# Mutating an antibody Fv against Phyllobacterium MutT

The target was the mutator protein MutT from Phyllobacterium: MDQIPLSVTVDGVSAVCIRDQAFLLVERAREPSKGWLAFPGGRREEGETPQEAAIRELHEETGITATEVTYLTTVTFDYSTPEFPAPKAFRLAVFLALDPMGEAIAADDAAAVHWLRVEEMTEFDVTASVLDVVNELALGFKS

The starting antibody Fv was: VH: QVQLVQSGAEVKKPGASVKVSCKAFGYTLKNYLIHWVRQAPGQGLEWVGWILPYISLTNYAQKFQGRVTMTRDTSISTAYMELSRLRSDDTAVYYCAREGGGDFFFAIWGQGTMVTVSS VL: DIQMTQSPSSVSASVGDRVTIACRASESVDFNLNWYQQRPGKAPQLLIYAADVLASGVPSRFSGSGSGTDFTLTINSLQPEDFATYYCQQRSIAEQTFGGGTKLEIK

Structure prediction before any mutation:
Amino acid sequence: MDQIPLSVTVDGVSAVCIRDQAFLLVERAREPSKGWLAFPGGRREEGETPQEAAIRELHEETGITATEVTYLTTVTFDYSTPEFPAPKAFRLAVFLALDPMGEAIAADDAAAVHWLRVEEMTEFDVTASVLDVVNELALGFKS
Amino acid sequence: QVQLVQSGAEVKKPGASVKVSCKAFGYTLKNYLIHWVRQAPGQGLEWVGWILPYISLTNYAQKFQGRVTMTRDTSISTAYMELSRLRSDDTAVYYCAREGGGDFFFAIWGQGTMVTVSS
Amino acid sequence: DIQMTQSPSSVSASVGDRVTIACRASESVDFNLNWYQQRPGKAPQLLIYAADVLASGVPSRFSGSGSGTDFTLTINSLQPEDFATYYCQQRSIAEQTFGGGTKLEIK
């Protein structure tokens, strides 16, 4: 119990998994944004910490297991649809998976998995939240 | 009990380098970001950078790019900050601090290391 | 870089007073803003993260508010131990910036 749990102000979670400076992204299988690449992730379930949700979503969508994650940041974006045009802020907590194990295989709501380096991402439709995180992390790789 | 313990005070001449250590107790070093923050005498806090010890990923403040290197040795639970080409305005207390989305140990600070740069 | 401006630079107040400290970012930092307390001769300590979440063990008389560019730290009933300097900090992955600090002096 050495970490402050992220509170109910977090709407969703993402799990960043890195191998050899490449990021694990999943291709969305459903609308909205079908075909776009995102970090593995989703909404929290009842009674679940954001950390537990990140670990669960990583496994459900890719088969990768991690027992621990570390908090990186929280991103916010507006969420609206043509049917509900008033935007609502969506808070997405982003975690780094520690010691991820297994081979990534698309499952659940993921149509495919990709291991992409930052410079390769320009060839794909990648969500804004991914680009925000990846570009900031990539500055550290150049150090 | 979670604790960060830093190396002792240093006195250096301009042009030299200094390497400050930060040893972690009571938790696994690789699991959390370690920040380095300095404070010149009578001045405010200035962020130097962070290291994620798990994969030795670093981010440095632009002011320090090219002069600072952050490293770690996970086998002895120790993070390091090395600052090169020292000048008198690098005189400051240098702190390491742990970050992580957690409990009351969320931002654990070391005791500080005074680095004095004088001719 | 994002610049963080705190105001006032110092404030004198009596025990029991309500004190507010402002922090302004040069561009939106969303909710990625922390507040730290530094007592004389001590390392800083985290008070508030994510703009308005109290760190573990922080008394409820402290509160944070704001988002985007304008943030406030409030102490609702100043205590003698609250004599300190307070710093805001924008927290992002790539770079972080502290405000210039607000020194709180007890009358």

The site spanned target strands carrying T70 to T76, R91 and L96, loop residues E68, L98 and D99, and a helical stretch from V133 to F141. Here H: and L: mark the binder's heavy and light chains, each numbered sequentially, while target residues have no prefix. Every structure and binding outcome was computed rather than measured.

Each mutant was made from the running best, initially the starting Fv.

## H:G101->R + L:F31->Q

In CDR-H3, the backbone of H:G101 hydrogen-bonded to Q51; in CDR-L1, L:F31 lay against target R91. The mutant was predicted to bind less readily and was dropped. It had no reliable pose. Arginine may have crowded the loop, or the aromatic ring may have been missed.

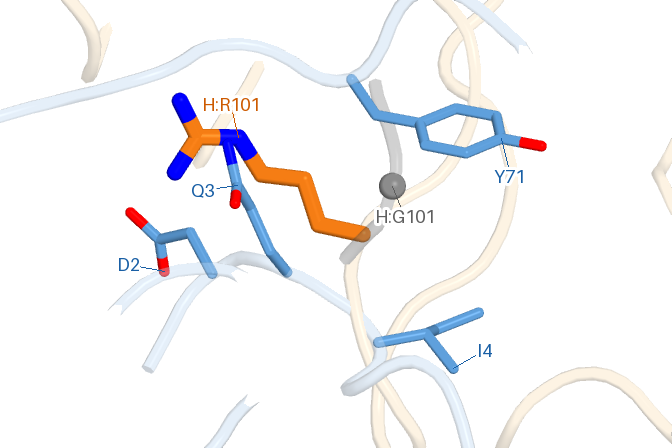
H:G101->R laid onto the earlier pose near D2, Q3, I4 and Y71, with the old residue gray, the new one orange and the target blue. In every panel, a dashed line is a polar contact in that particular model; some don't hold up in repeat predictions, and the text doesn't count them.

## H:D103->N + L:N32->D

H:D103 in CDR-H3 rested against M1, and L:N32 in CDR-L1 grazed T74. As modeled, the pair appeared to impair binding and was discarded. No dependable pose emerged, so the cost of moving a negative charge between loops was only a possible explanation.

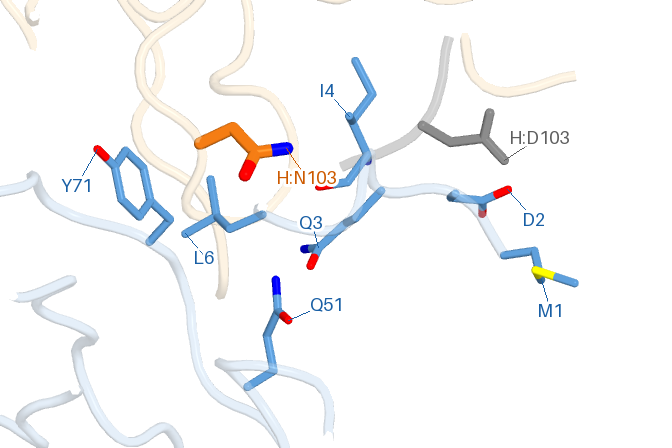
H:D103->N laid onto the earlier pose near M1, D2, Q51 and Y71.

## H:Y32->F + H:T58->L

H:Y32 in CDR-H1 brushed T70, while H:T58 in CDR-H2 just reached G140 and S143. These mutations seemed not to matter for predicted binding, and the running best stood. The pose shifted, but both new residues kept the same faint contacts, suggesting that neither hydroxyl contributed much.

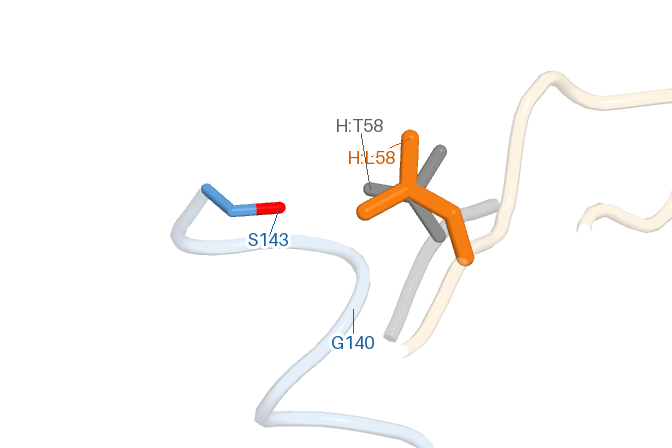
H:T58->L beside G140 and S143.

## L:F31->D + L:Y49->S

L:F31 leaned on target R91, and framework residue L:Y49 skimmed I4, P5 and L6. Predicted affinity declined, and the mutant was dropped. It could not be placed reliably. Both polar replacements of L:F31 had fared poorly, hinting that its ring mattered, though neither was tested alone.

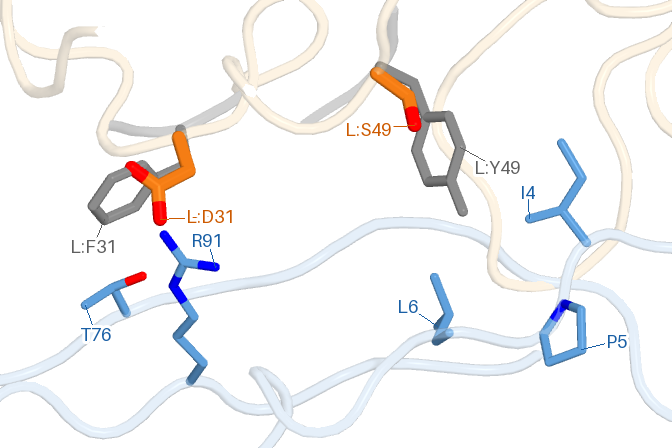
L:F31->D + L:Y49->S laid onto the earlier pose near target I4, P5, L6, T76 and R91.

## H:Y32->H

H:Y32 made only glancing contact with T70. With histidine there, the Fv was expected to bind as before, so the mutation was not kept. The pose moved and the light contact persisted, as expected of a peripheral position that tolerated different rings.

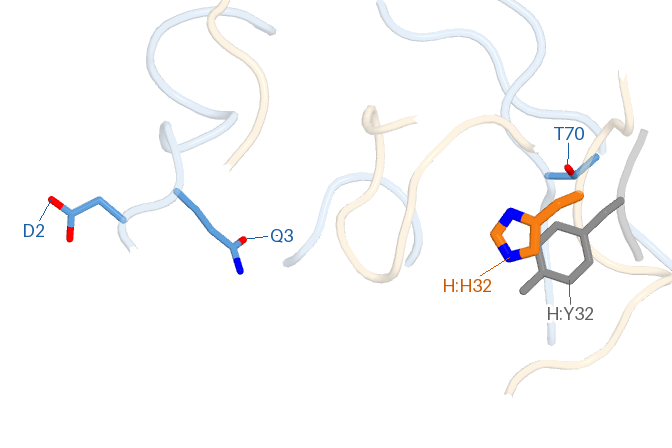
H:Y32->H beside D2, Q3 and T70.

## H:T58->H + L:I93->V

H:T58 grazed G140 and S143, whereas L:I93 in CDR-L3 nestled against T73, V133 and E136. The modeled pair appeared to impair binding severely and was discarded. No trustworthy pose remained. Valine may have underfilled its site, or histidine may have fitted poorly where leucine had been tolerated.

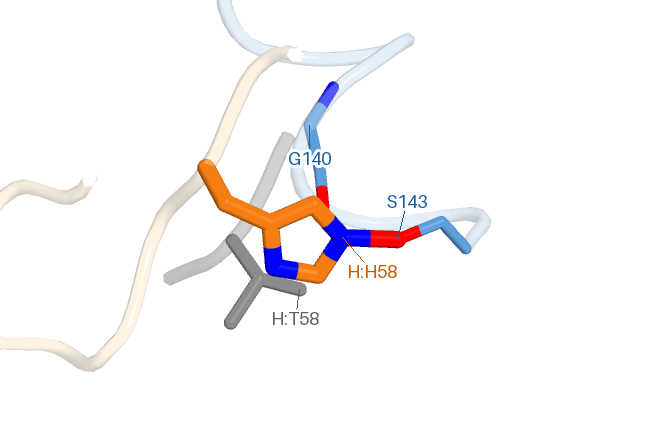
H:T58->H beside G140 and S143.

## H:T58->H + L:R91->Y

H:T58 again sat at the rim by G140 and S143, while L:R91 in CDR-L3 hydrogen-bonded to the L72 backbone. This pair seemed to hurt predicted binding greatly and was dropped, with no reliable pose. Losing the arginine's bond was a plausible cause, but so was the histidine shared with the previous mutant.

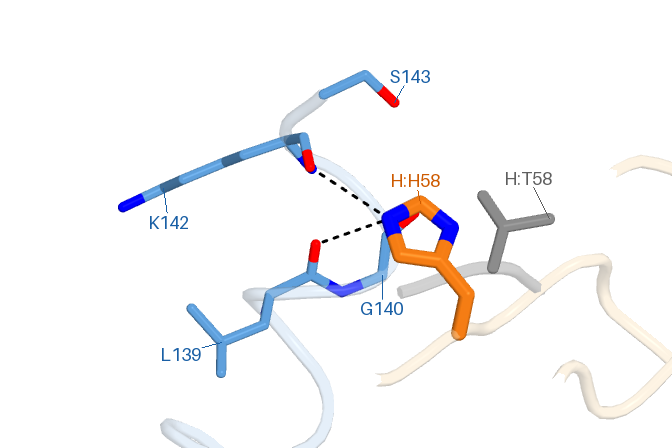
H:T58->H beside L139, G140, K142 and S143.

## H:F104->P + H:F105->S

In CDR-H3, H:F104 scarcely reached I4, and H:F105 had no consistent target contact. Predicted affinity improved, and this mutant became the running best.

In a shifted pose, H:P104 brushed Y71 and T74, H:S105 still lacked a steady partner, and L:F31 gained contact with A89. H:K30 lost its salt bridge to D99, and H:L52 left L96. These contacts did not explain the gain; replacing two bulky rings perhaps reshaped the loop and reseated the Fv.

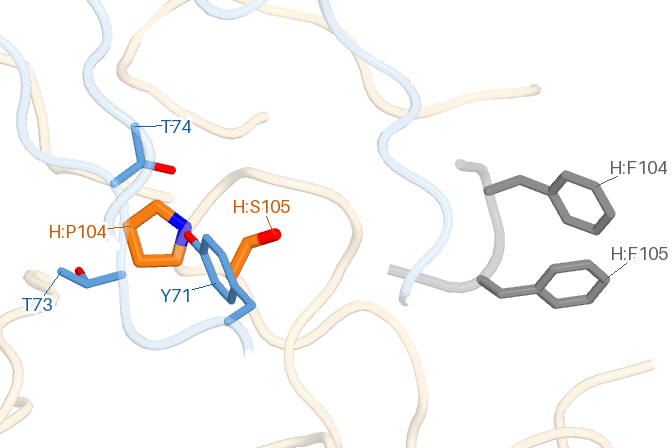
H:F104->P + H:F105->S near Y71, T73 and T74, with the old binder laid onto the new pose.

## L:I93->L

L:I93 sat against T73, V133 and E136. With leucine, the Fv was predicted to bind more readily and became the running best.

Leucine kept the same partners. Elsewhere, H:K30 met L98 and took over from H:N31 in forming a backbone hydrogen bond to T70, while H:L52 reached L72. Moving the side chain's branch point while preserving its hydrophobic bulk may have eased the fit between strand and helix.

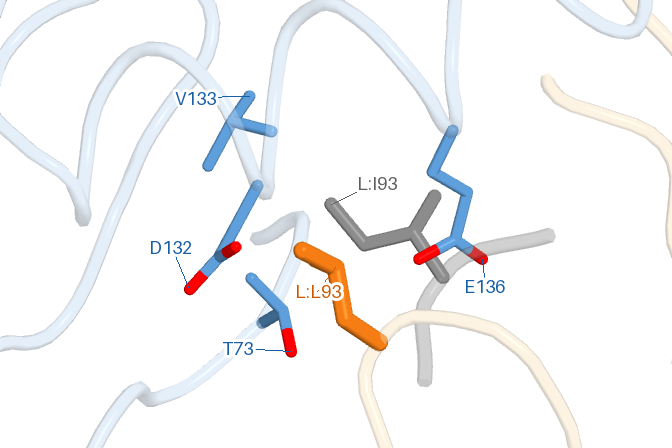
L:I93->L among T73, D132, V133 and E136.

## H:Y54->Q

H:Y54 in CDR-H2 rested on L98 and hydrogen-bonded to the D99 backbone. In the model, glutamine appeared to impair binding, so tyrosine stayed.

Glutamine retained the L98 contact but lost the bond. The pose shifted, undoing the recent contacts of H:K30 and H:L52. New salt bridges, from H:K30 to D99 and L:D30 to target R91, apparently did not compensate. Tyrosine's rigid ring probably served both to cover L98 and to position its hydroxyl.

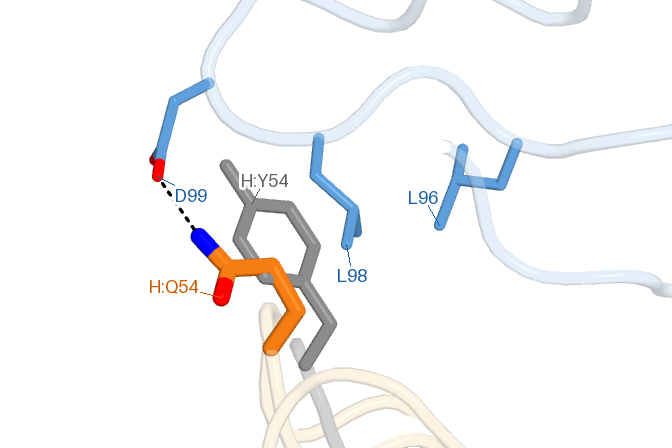
H:Y54->Q beside L96, L98 and D99.

## H:L57->I + H:G101->A

H:L57 in CDR-H2 covered L137, G140 and F141; H:G101 by now only skimmed P5, Q51 and Y71. The pair seemed to make no difference to predicted binding and was not carried forward. Isoleucine kept those helix contacts, alanine met D2, and a pose shift traded contacts around CDR-H1. Both changes were probably conservative enough to be absorbed.

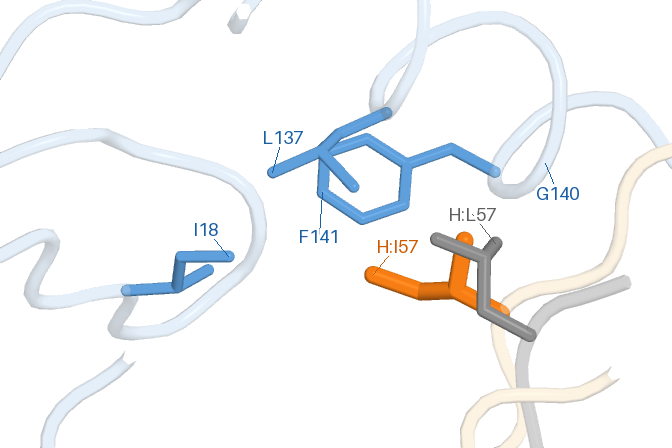
H:L57->I beside I18, L137, G140 and F141.

## H:K30->R + H:L57->I

H:K30 in CDR-H1 touched L98 and made a backbone hydrogen bond to T70, while H:L57 lay on L137, G140 and F141. Computed affinity improved, making this mutant the running best.

Arginine preserved lysine's contacts and added salt bridges to E68 and D99. Isoleucine held G140 and F141 but lost L137. The broad guanidinium group spanning both acids was the likelier cause, since isoleucine had appeared in a neutral pair, although arginine was never tested alone.

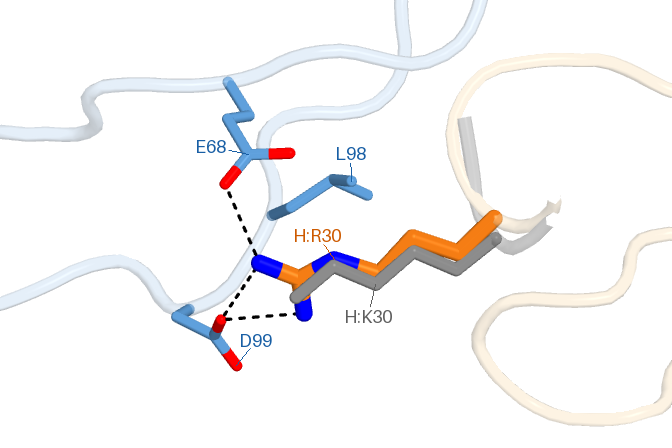
H:K30->R beside E68, L98 and D99.

## H:L52->Y + L:R91->L

H:L52 in CDR-H2 pressed against T70, L72 and L96, and L:R91 hydrogen-bonded to T73 and the L72 backbone. The mutant was predicted to bind far less readily and was discarded. It gave no credible pose. Tyrosine may have overfilled a snug site, and leucine's side chain could not replace arginine's bonds; the two effects could not be separated.

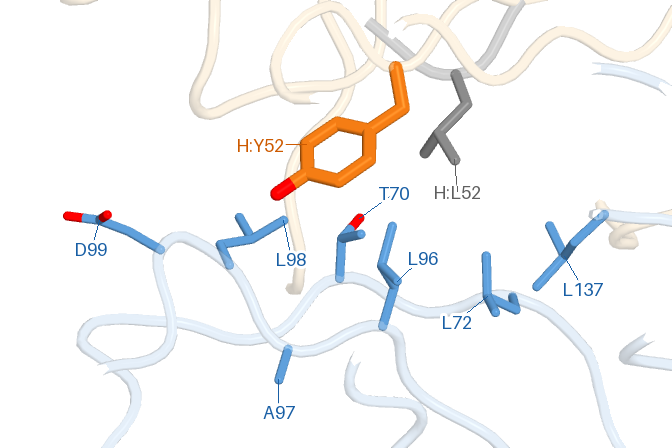
H:L52->Y among T70, L72, L96, L98 and L137.

## H:E99->Q

H:E99 in CDR-H3 lay against Y71. Modeling glutamine there appeared to leave binding unaffected, and the running best stood. Glutamine kept that contact and hydrogen-bonded to the Y71 and L72 backbones. Among other rearrangements, however, H:N31 lost its bonds to E68 and V69, so gains and losses may have canceled.

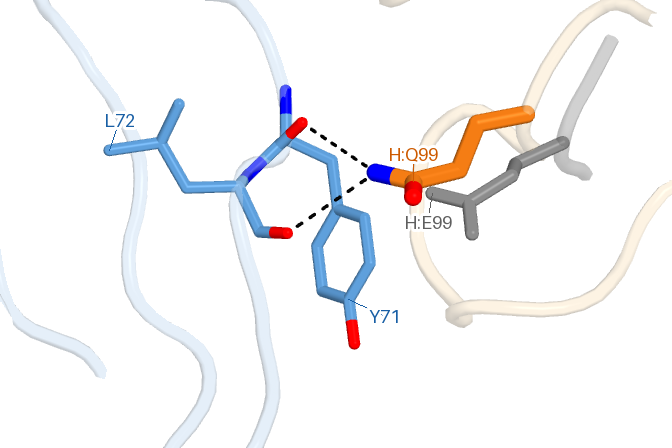
H:E99->Q beside Y71 and L72.

## What the target wanted

The overall best carried H:K30->R + H:L57->I + H:F104->P + H:F105->S + L:I93->L. Its predicted binding was far better than the starting Fv's, with moderate confidence in the modeled interface.

Its sequence was: VH: QVQLVQSGAEVKKPGASVKVSCKAFGYTLRNYLIHWVRQAPGQGLEWVGWILPYISITNYAQKFQGRVTMTRDTSISTAYMELSRLRSDDTAVYYCAREGGGDPSFAIWGQGTMVTVSS VL: DIQMTQSPSSVSASVGDRVTIACRASESVDFNLNWYQQRPGKAPQLLIYAADVLASGVPSRFSGSGSGTDFTLTINSLQPEDFATYYCQQRSLAEQTFGGGTKLEIK

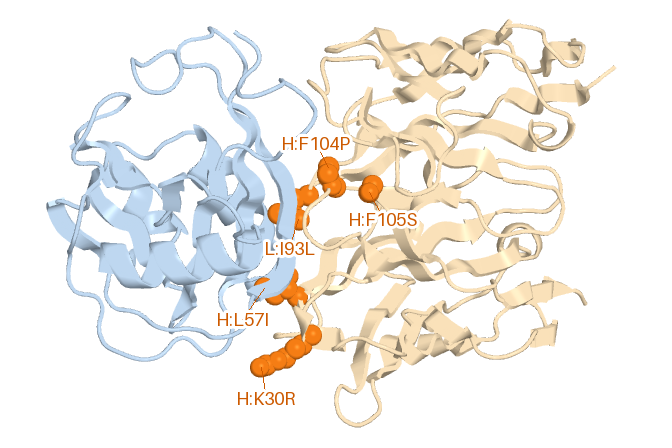
The whole final complex, with the target pale blue, the binder pale orange and side chains that differ from the start as orange spheres.

The predictions favored hydrophobic contacts framed by polar anchors. Aliphatic side chains suited the strands and helix: H:L52 on T70, L72 and L96, leucine or isoleucine at H:57 on G140 and F141, and L:L93 on V133 and E136. H:Y54 supplied a ring for L96 and L98 and a hydroxyl for the D99 backbone. Positively charged H:R30 bridged E68 and D99, while H:N31 hydrogen-bonded to E68 and V69, L:R91 to L72 and T73, and L:D30 to T76. In CDR-H3, proline and serine together were preferred to the two phenylalanines.

The predictions disfavored glutamine at H:54. With less certainty, because the mutations came in pairs, they also argued against replacing L:R91, shrinking L:93 or L:49, enlarging H:52, making L:31 polar, placing histidine at H:58 or arginine at H:101, and moving the negative charge from H:103 to L:32. Added hydrogen bonds or salt bridges did not guarantee better predicted binding when other contacts were lost in exchange.